The surface our binder covers is a stretch of helices and adjoining loops on a STAS/SEC14 domain-containing protein from Luteimonas sp. MC1825. The binder is a 93-residue miniprotein with three helices. Every structure and every effect on binding here is computed, and none has been measured.

Here is the target: MVQFIPSADNVIAVSIEHRLTSADLVAVMDRLDACLAAHDTVHVFVETRSLDAIEVSGLGAYIARAMPLFGQLRRFGRVAVVADQAWVRVGTRIESALLPFVSYRVFKPEQRDEALAWVREG

And here is the starting binder, our lead at the outset: GLLLFYQLAFAPYLASQVRELRRRRRRRGGSGDDELLALLSTLAETVAKAVSIVFNAFNRNNGGDDDDDDEEVEEVVRQIAEIRRRLERLQQQ

Each candidate makes its swaps in the current lead, and we compare it with that lead.

We begin with methionine in place of both Ala9 and Asn62. Ala9, in the first helix, rests against target Ile63 and Phe70, while Asn62, in a loop, has no lasting partner. With these swaps, the binder is expected to bind about as tightly. Met9 reaches target Ala66 and Met67 too, and Met62 stays free. Other contacts drop away, including binder Phe5 on target Leu20, perhaps cancelling the gain.

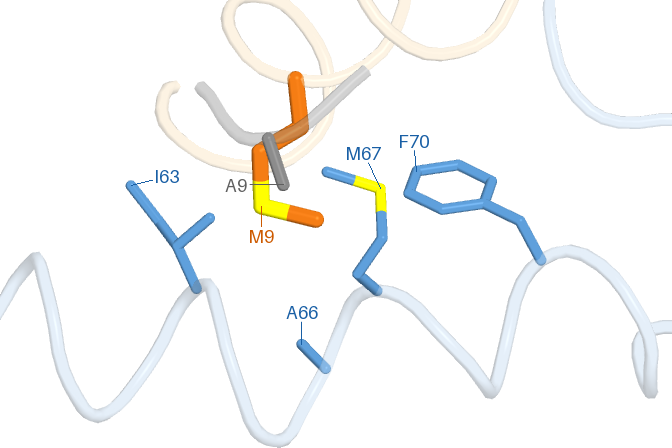
Methionine (orange) in place of Ala9 (gray), with target Ile63, Ala66, Met67 and Phe70 (blue). Dashes in these pictures mark polar contacts in a single prediction; the description keeps to bonds found in a majority of the models.

Next comes leucine in place of Ile53, a second-helix residue that grazes target Val90. This variant is thought to be about as able to bind. Leu53 has no steady contact, so that touch probably matters little.

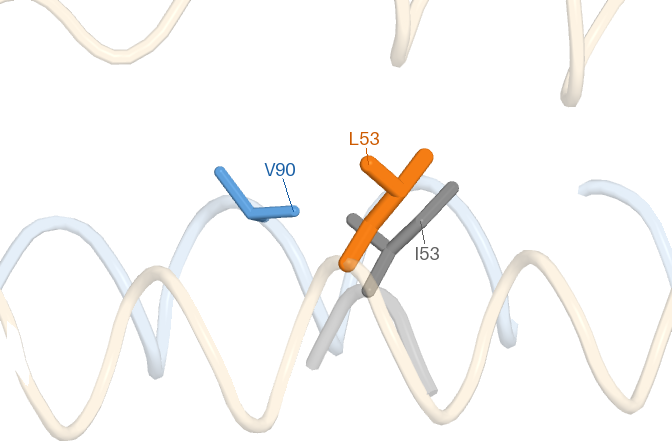
Leucine in place of Ile53, with target Val90.

Now take serine in place of Asp65, a loop residue brushing target Ala86. Once this swap is made, the predicted grip is about the same as the current lead's. Ser65 finds no regular partner, and the charge seems dispensable in this design.

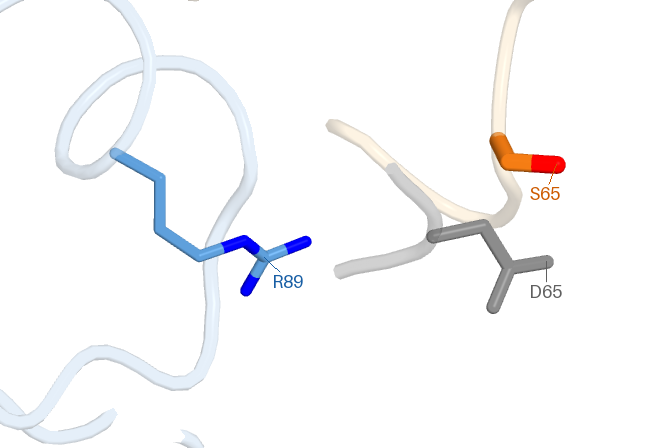
Serine in place of Asp65, with target Arg89.

Consider arginine in place of Val54, which packs from the second helix against target Val90. With arginine, the binder is expected to bind less tightly. No reliable bound arrangement emerges, so we have no new contacts to read. A long, charged side chain is presumably hard to bury against this nonpolar patch.

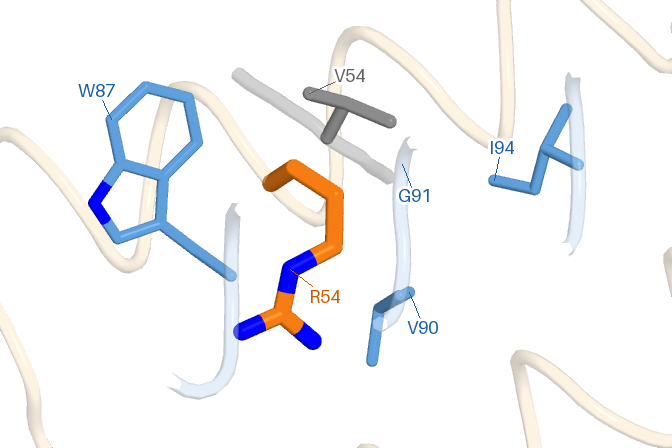
Arginine in place of Val54, with target Trp87, Val90, Gly91 and Ile94.

One helical turn away, we try valine in place of Ala50, which lies against target Ile94. The valine variant is thought to be less able to bind. Its placement is uncertain, but valine's two extra methyl groups may crowd a spot that alanine already fills.

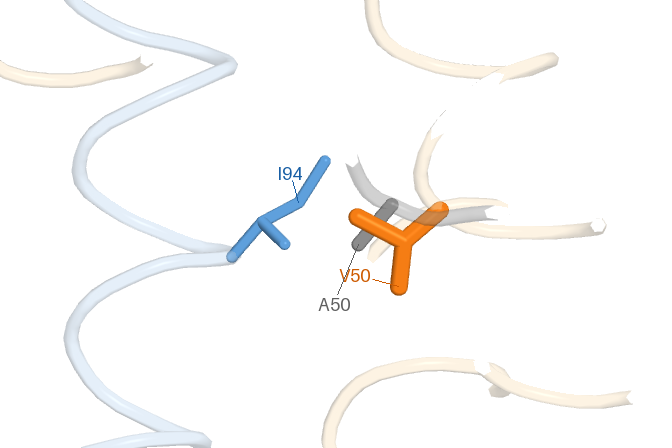
Valine in place of Ala50, with target Ile94.

Back in the first helix, we put tryptophan in place of Leu3, which touches target Glu95 and Tyr104. Once that is done, the binder is predicted to grip more loosely than the current lead. The complex cannot be modelled with confidence, possibly because the double ring is too bulky here.

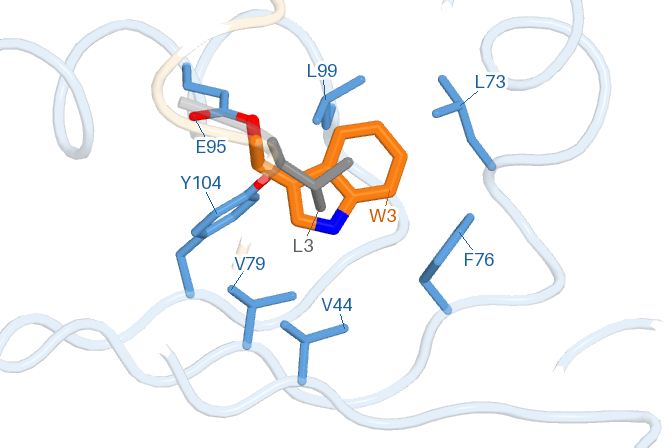
Tryptophan in place of Leu3, with target residues including Leu73, Glu95, Leu99 and Tyr104.

Farther along that helix comes arginine in place of Tyr13, whose partner is target Met67. With this swap, we expect the binder to bind less tightly. There is no trustworthy docking to inspect, though a flat ring plausibly covers methionine better than a flexible, charged chain.

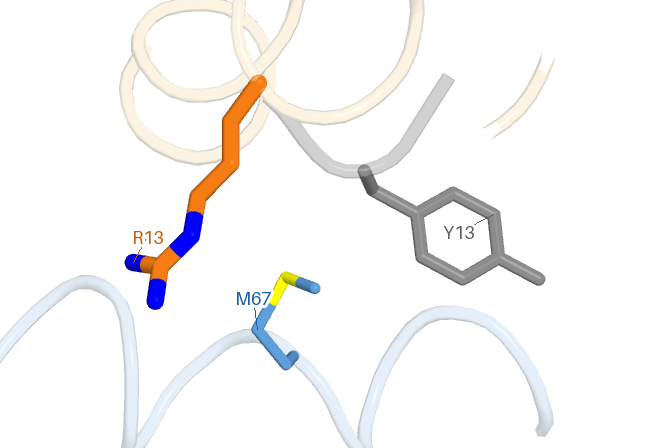
Arginine in place of Tyr13, overlaid on the earlier design's pose, with target Met67.

The next candidate pairs phenylalanine in place of Leu3 with glutamine in place of Phe5. Leu3 meets target Glu95 and Tyr104, and Phe5 nestles among target Leu20, Ile54 and Tyr62. The pair is thought to leave the binder less able to bind, and its position on the target is unresolved. Crowding at position 3 or a polar group in a greasy pocket could each be responsible.

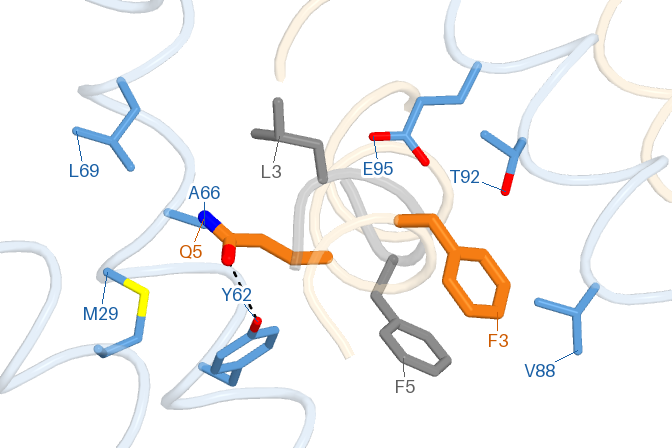
Glutamine in place of Phe5 and phenylalanine in place of Leu3, with target residues including Tyr62, Ala66, Thr92 and Glu95.

Now we have serine in place of Gly1 and tyrosine in place of Glu74. Gly1 skims target Val46, while Glu74, in the third helix, forms a salt bridge with target Arg93. Once both swaps are made, the modelled grip roughly matches the current lead's. Ser1 settles against target Val46, and Tyr74 has no stable contact. Either the bridge is worth little or its loss is offset.

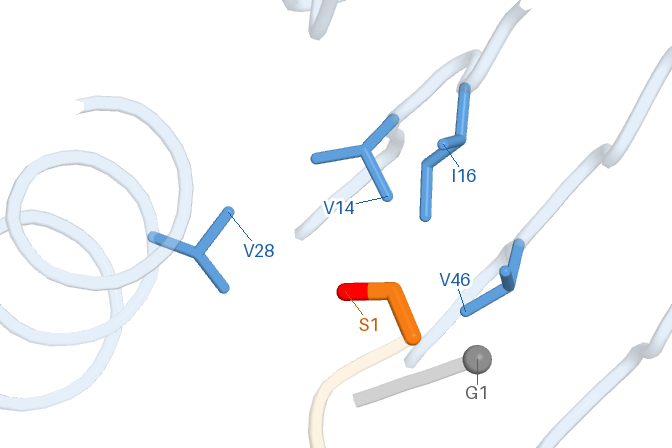
Serine in place of Gly1, with target Val14, Ile16, Val28 and Val46.

Then comes leucine in place of Gln7, with asparagine in place of Arg84. Gln7 touches target Ile94 and hydrogen-bonds to the backbone of target Gly91, and Arg84, in the third helix, leans on target Pro100. With these swaps, the binder is expected to bind more tightly, and this becomes the current lead. Leu7 gives up the hydrogen bond but stays on Ile94, while Asn84 bonds to the backbone of target Ala97. Leucine may better suit its nonpolar neighbor, and asparagine may anchor the helix, but we cannot divide the credit.

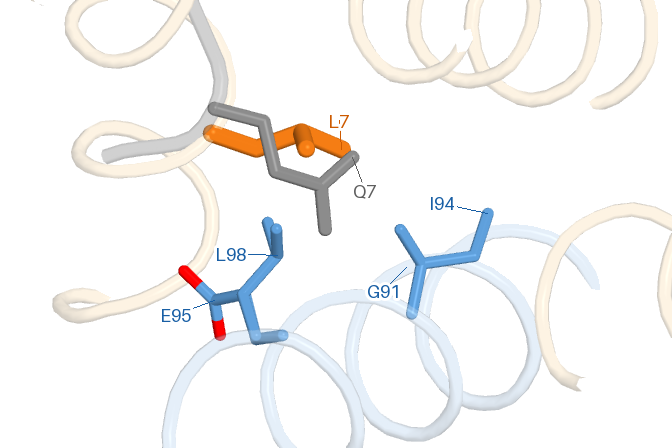
Leucine in place of Gln7, with target Gly91, Ile94, Glu95 and Leu98.

We turn to phenylalanine in place of Tyr6 and tyrosine in place of Leu40. Tyr6 sits against target Ala66, Leu69 and Phe70, whereas Leu40, in the second helix, makes no sustained contact. This variant is thought to be better able to bind, so both swaps join the lead. Phe6 keeps target Phe70 and now meets Leu73, Glu95 and Leu99, and binder Val76 picks up target Ile94. Shedding the hydroxyl may help the ring settle among hydrophobic side chains. Tyr40 stays off the target, though it could contribute indirectly.

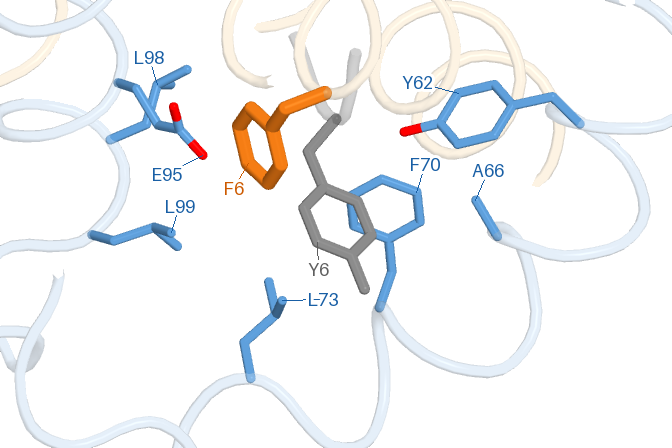
Phenylalanine in place of Tyr6, with target residues including Phe70, Leu73, Glu95 and Leu99.

Next door is tyrosine in place of Phe5, paired with glutamate in place of Ser16. Phe5 now packs among target Leu20, Leu25, Ile54, Leu59 and Tyr62, and Ser16 just reaches target Met67. Once these swaps are made, the binder is predicted to grip about as tightly as the current lead. Tyr5 keeps those neighbors and adds a hydrogen bond to the backbone of target Glu55, while Glu16 loses touch. The new bond may only repay the cost of taking the hydroxyl out of water.

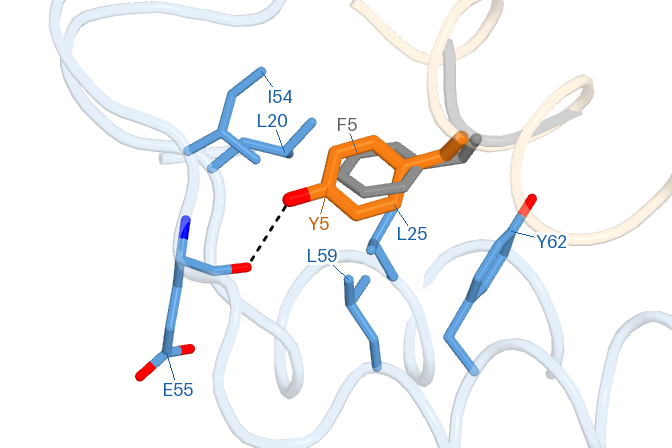
Tyrosine in place of Phe5, with target Leu20, Leu25, Ile54, Glu55, Leu59 and Tyr62.

Consider glutamine in place of Leu8 and serine in place of Val77. Leu8 lightly touches target Leu59 and Ile63, and Val77, in the third helix, packs against target Arg93 and Ala97. With both swaps, the binder is expected to bind far less tightly. No dependable complex emerges. Each swap makes a nonpolar side chain polar, which could disturb the interface or the binder's own fold.

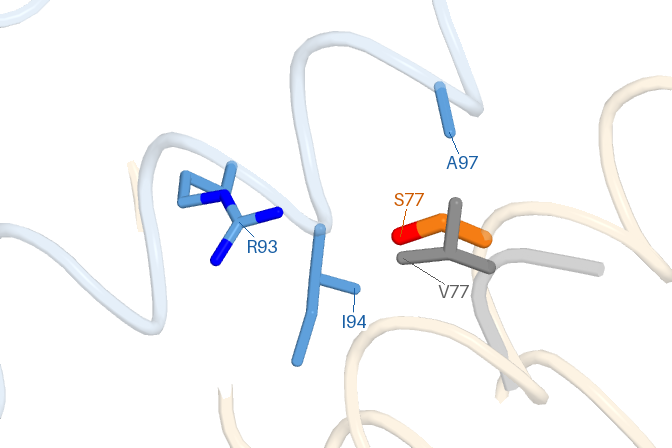
Serine in place of Val77, with target Arg93, Ile94 and Ala97.

Now try isoleucine in place of Leu2 and alanine in place of Leu7, residues that rest on target Val46 and Ile94 respectively. This variant is thought to be less able to bind. Ile2 shifts to target Val28, with a backbone hydrogen bond to target Tyr62, and Ala7 only grazes target Glu95 and Leu98. Binder Val76 also leaves target Ile94. Uncovering that isoleucine is a likely cost, although the swap at position 2 may share the blame.

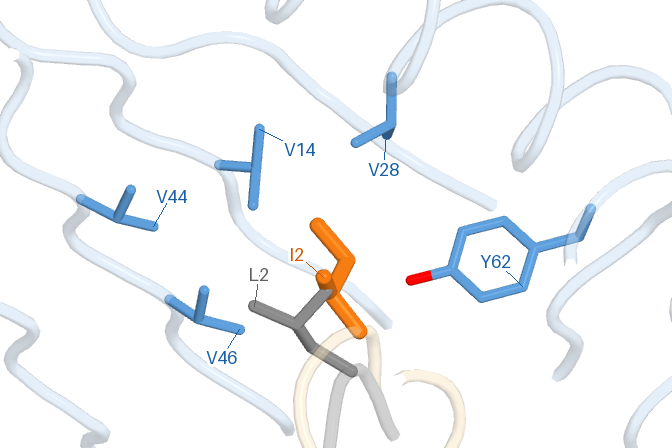
Isoleucine in place of Leu2, with target Val14, Val28, Val44, Val46 and Tyr62.

Here is glutamine in place of Asp66, a loop residue with no fixed partner, alongside tyrosine in place of Glu74, which pairs with target Arg93. Once both are in, the computed grip is much like the current lead's. Gln66 touches target Ala86, and Tyr74 merely brushes Arg93. For a second time, the salt bridge looks replaceable.

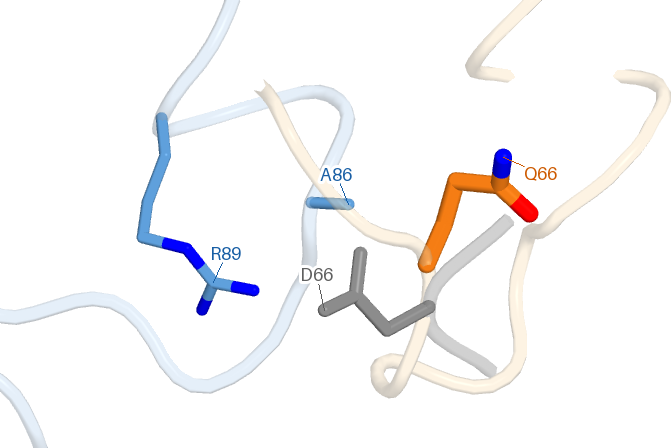
Glutamine in place of Asp66, with target Ala86 and Arg89.

We return to the first helix for valine in place of Leu3, which now contacts target Val88, Gly91, Thr92 and Glu95. With valine, the binder is expected to bind about as tightly. Val3 keeps only Gly91 and Thr92, suggesting that this site tolerates a modest trim more readily than tryptophan's bulk.

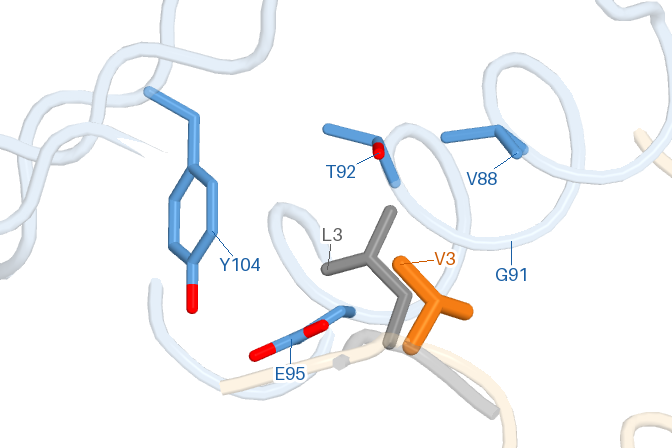
Valine in place of Leu3, with target Val88, Gly91, Thr92, Glu95 and Tyr104.

In the loop after the second helix, we put tyrosine in place of Gly63, which scarcely touches target Gln85. The tyrosine variant is thought to be better able to bind, and it takes over as the current lead. Tyr63 packs against target Ser50, Asp84 and Gln85. Nearby, binder Asn61 hydrogen-bonds to target Gln85, and the backbones of binder Asn62 and Gly64 bond to target Ala86 and Arg89 respectively. A ring with a polar tip suits this polar edge, and replacing flexible glycine may steady the whole loop.

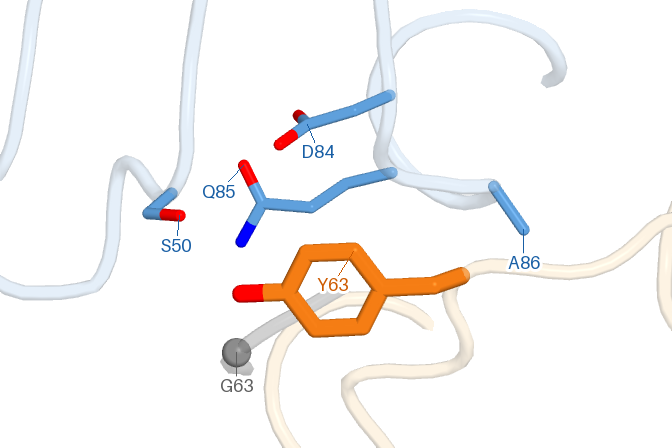
Tyrosine in place of Gly63, the old binder overlaid on the new pose, with target Ser50, Asp84, Gln85 and Ala86.

Later in that loop comes glutamate in place of Asp70, which has no consistent target contact. Once the swap is made, the predicted grip stays close to the current lead's. Glu70 keeps the charge and likewise has no partner. Binder Asp68 loses its bonds to target Arg89 and Arg93, apparently at little cost.

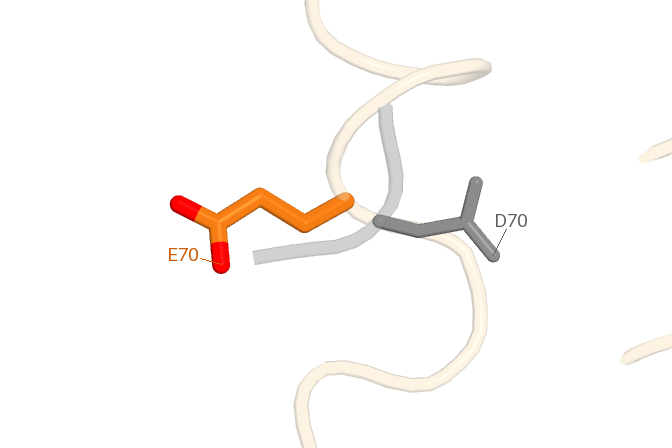
Glutamate in place of Asp70, with no target residue close enough to draw.

Now take alanine in place of Leu3 and phenylalanine in place of Val73. Leu3 lies against target Gly91, Thr92 and Glu95, and Val73, in the third helix, against target Val90. With this pair, the binder is expected to bind far less tightly, and the model cannot place it reliably. Alanine may leave a gap, phenylalanine may collide with the target, or both.

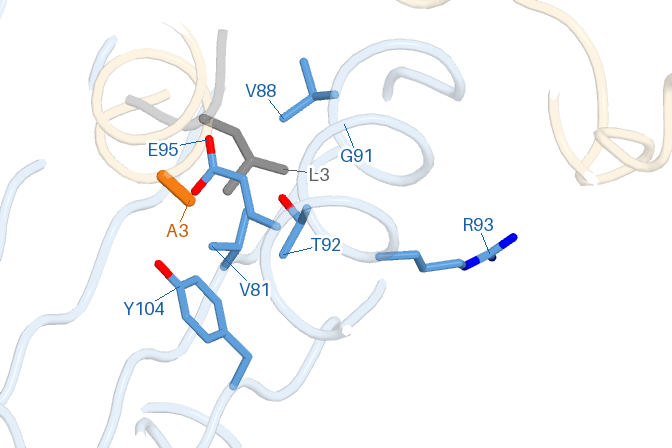
Alanine in place of Leu3, with target residues including Val88, Gly91, Thr92 and Glu95.

The best design overall therefore carries Phe6, Leu7, Tyr40, Tyr63 and Asn84. It is predicted to bind far better than the starting binder, through a confidently modelled interface.

Its sequence is: GLLLFFLLAFAPYLASQVRELRRRRRRRGGSGDDELLALYSTLAETVAKAVSIVFNAFNRNNYGDDDDDDEEVEEVVRQIAEINRRLERLQQQ

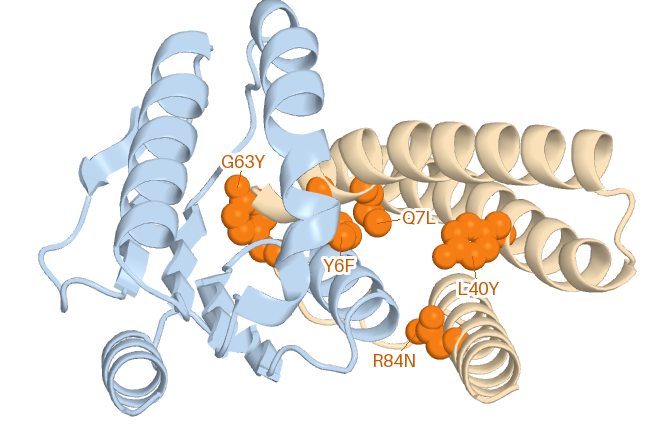
The final complex, with the target pale blue, the binder pale orange and the side chains that differ from the start as orange spheres.

So what does this target want? The predictions favor a hydrophobic first helix, with a medium aliphatic side chain at binder position 3 and aromatic rings at 5, 6 and 13, reaching target Tyr62, Phe70 and their neighbors. They favor leucine at 7 against target Ile94, and compact nonpolar residues at 50, 54, 73 and 77 along the target helix bearing Val90 and Ile94. At the edges, they favor tyrosine at 63 beside target Gln85 and asparagine at 84 by the backbone of target Ala97. The evidence for 5, 6, 7, 73, 77 and 84 comes from paired swaps, so hold it more loosely.

The predictions argue against arginine at 13 or 54, extra bulk at 3 or 50 and, more tentatively, polar residues at 5, 8 or 77. They show little preference among the swaps tried at 53, 65, 66, 70 and 74, and an added contact alone does not assure a predicted gain.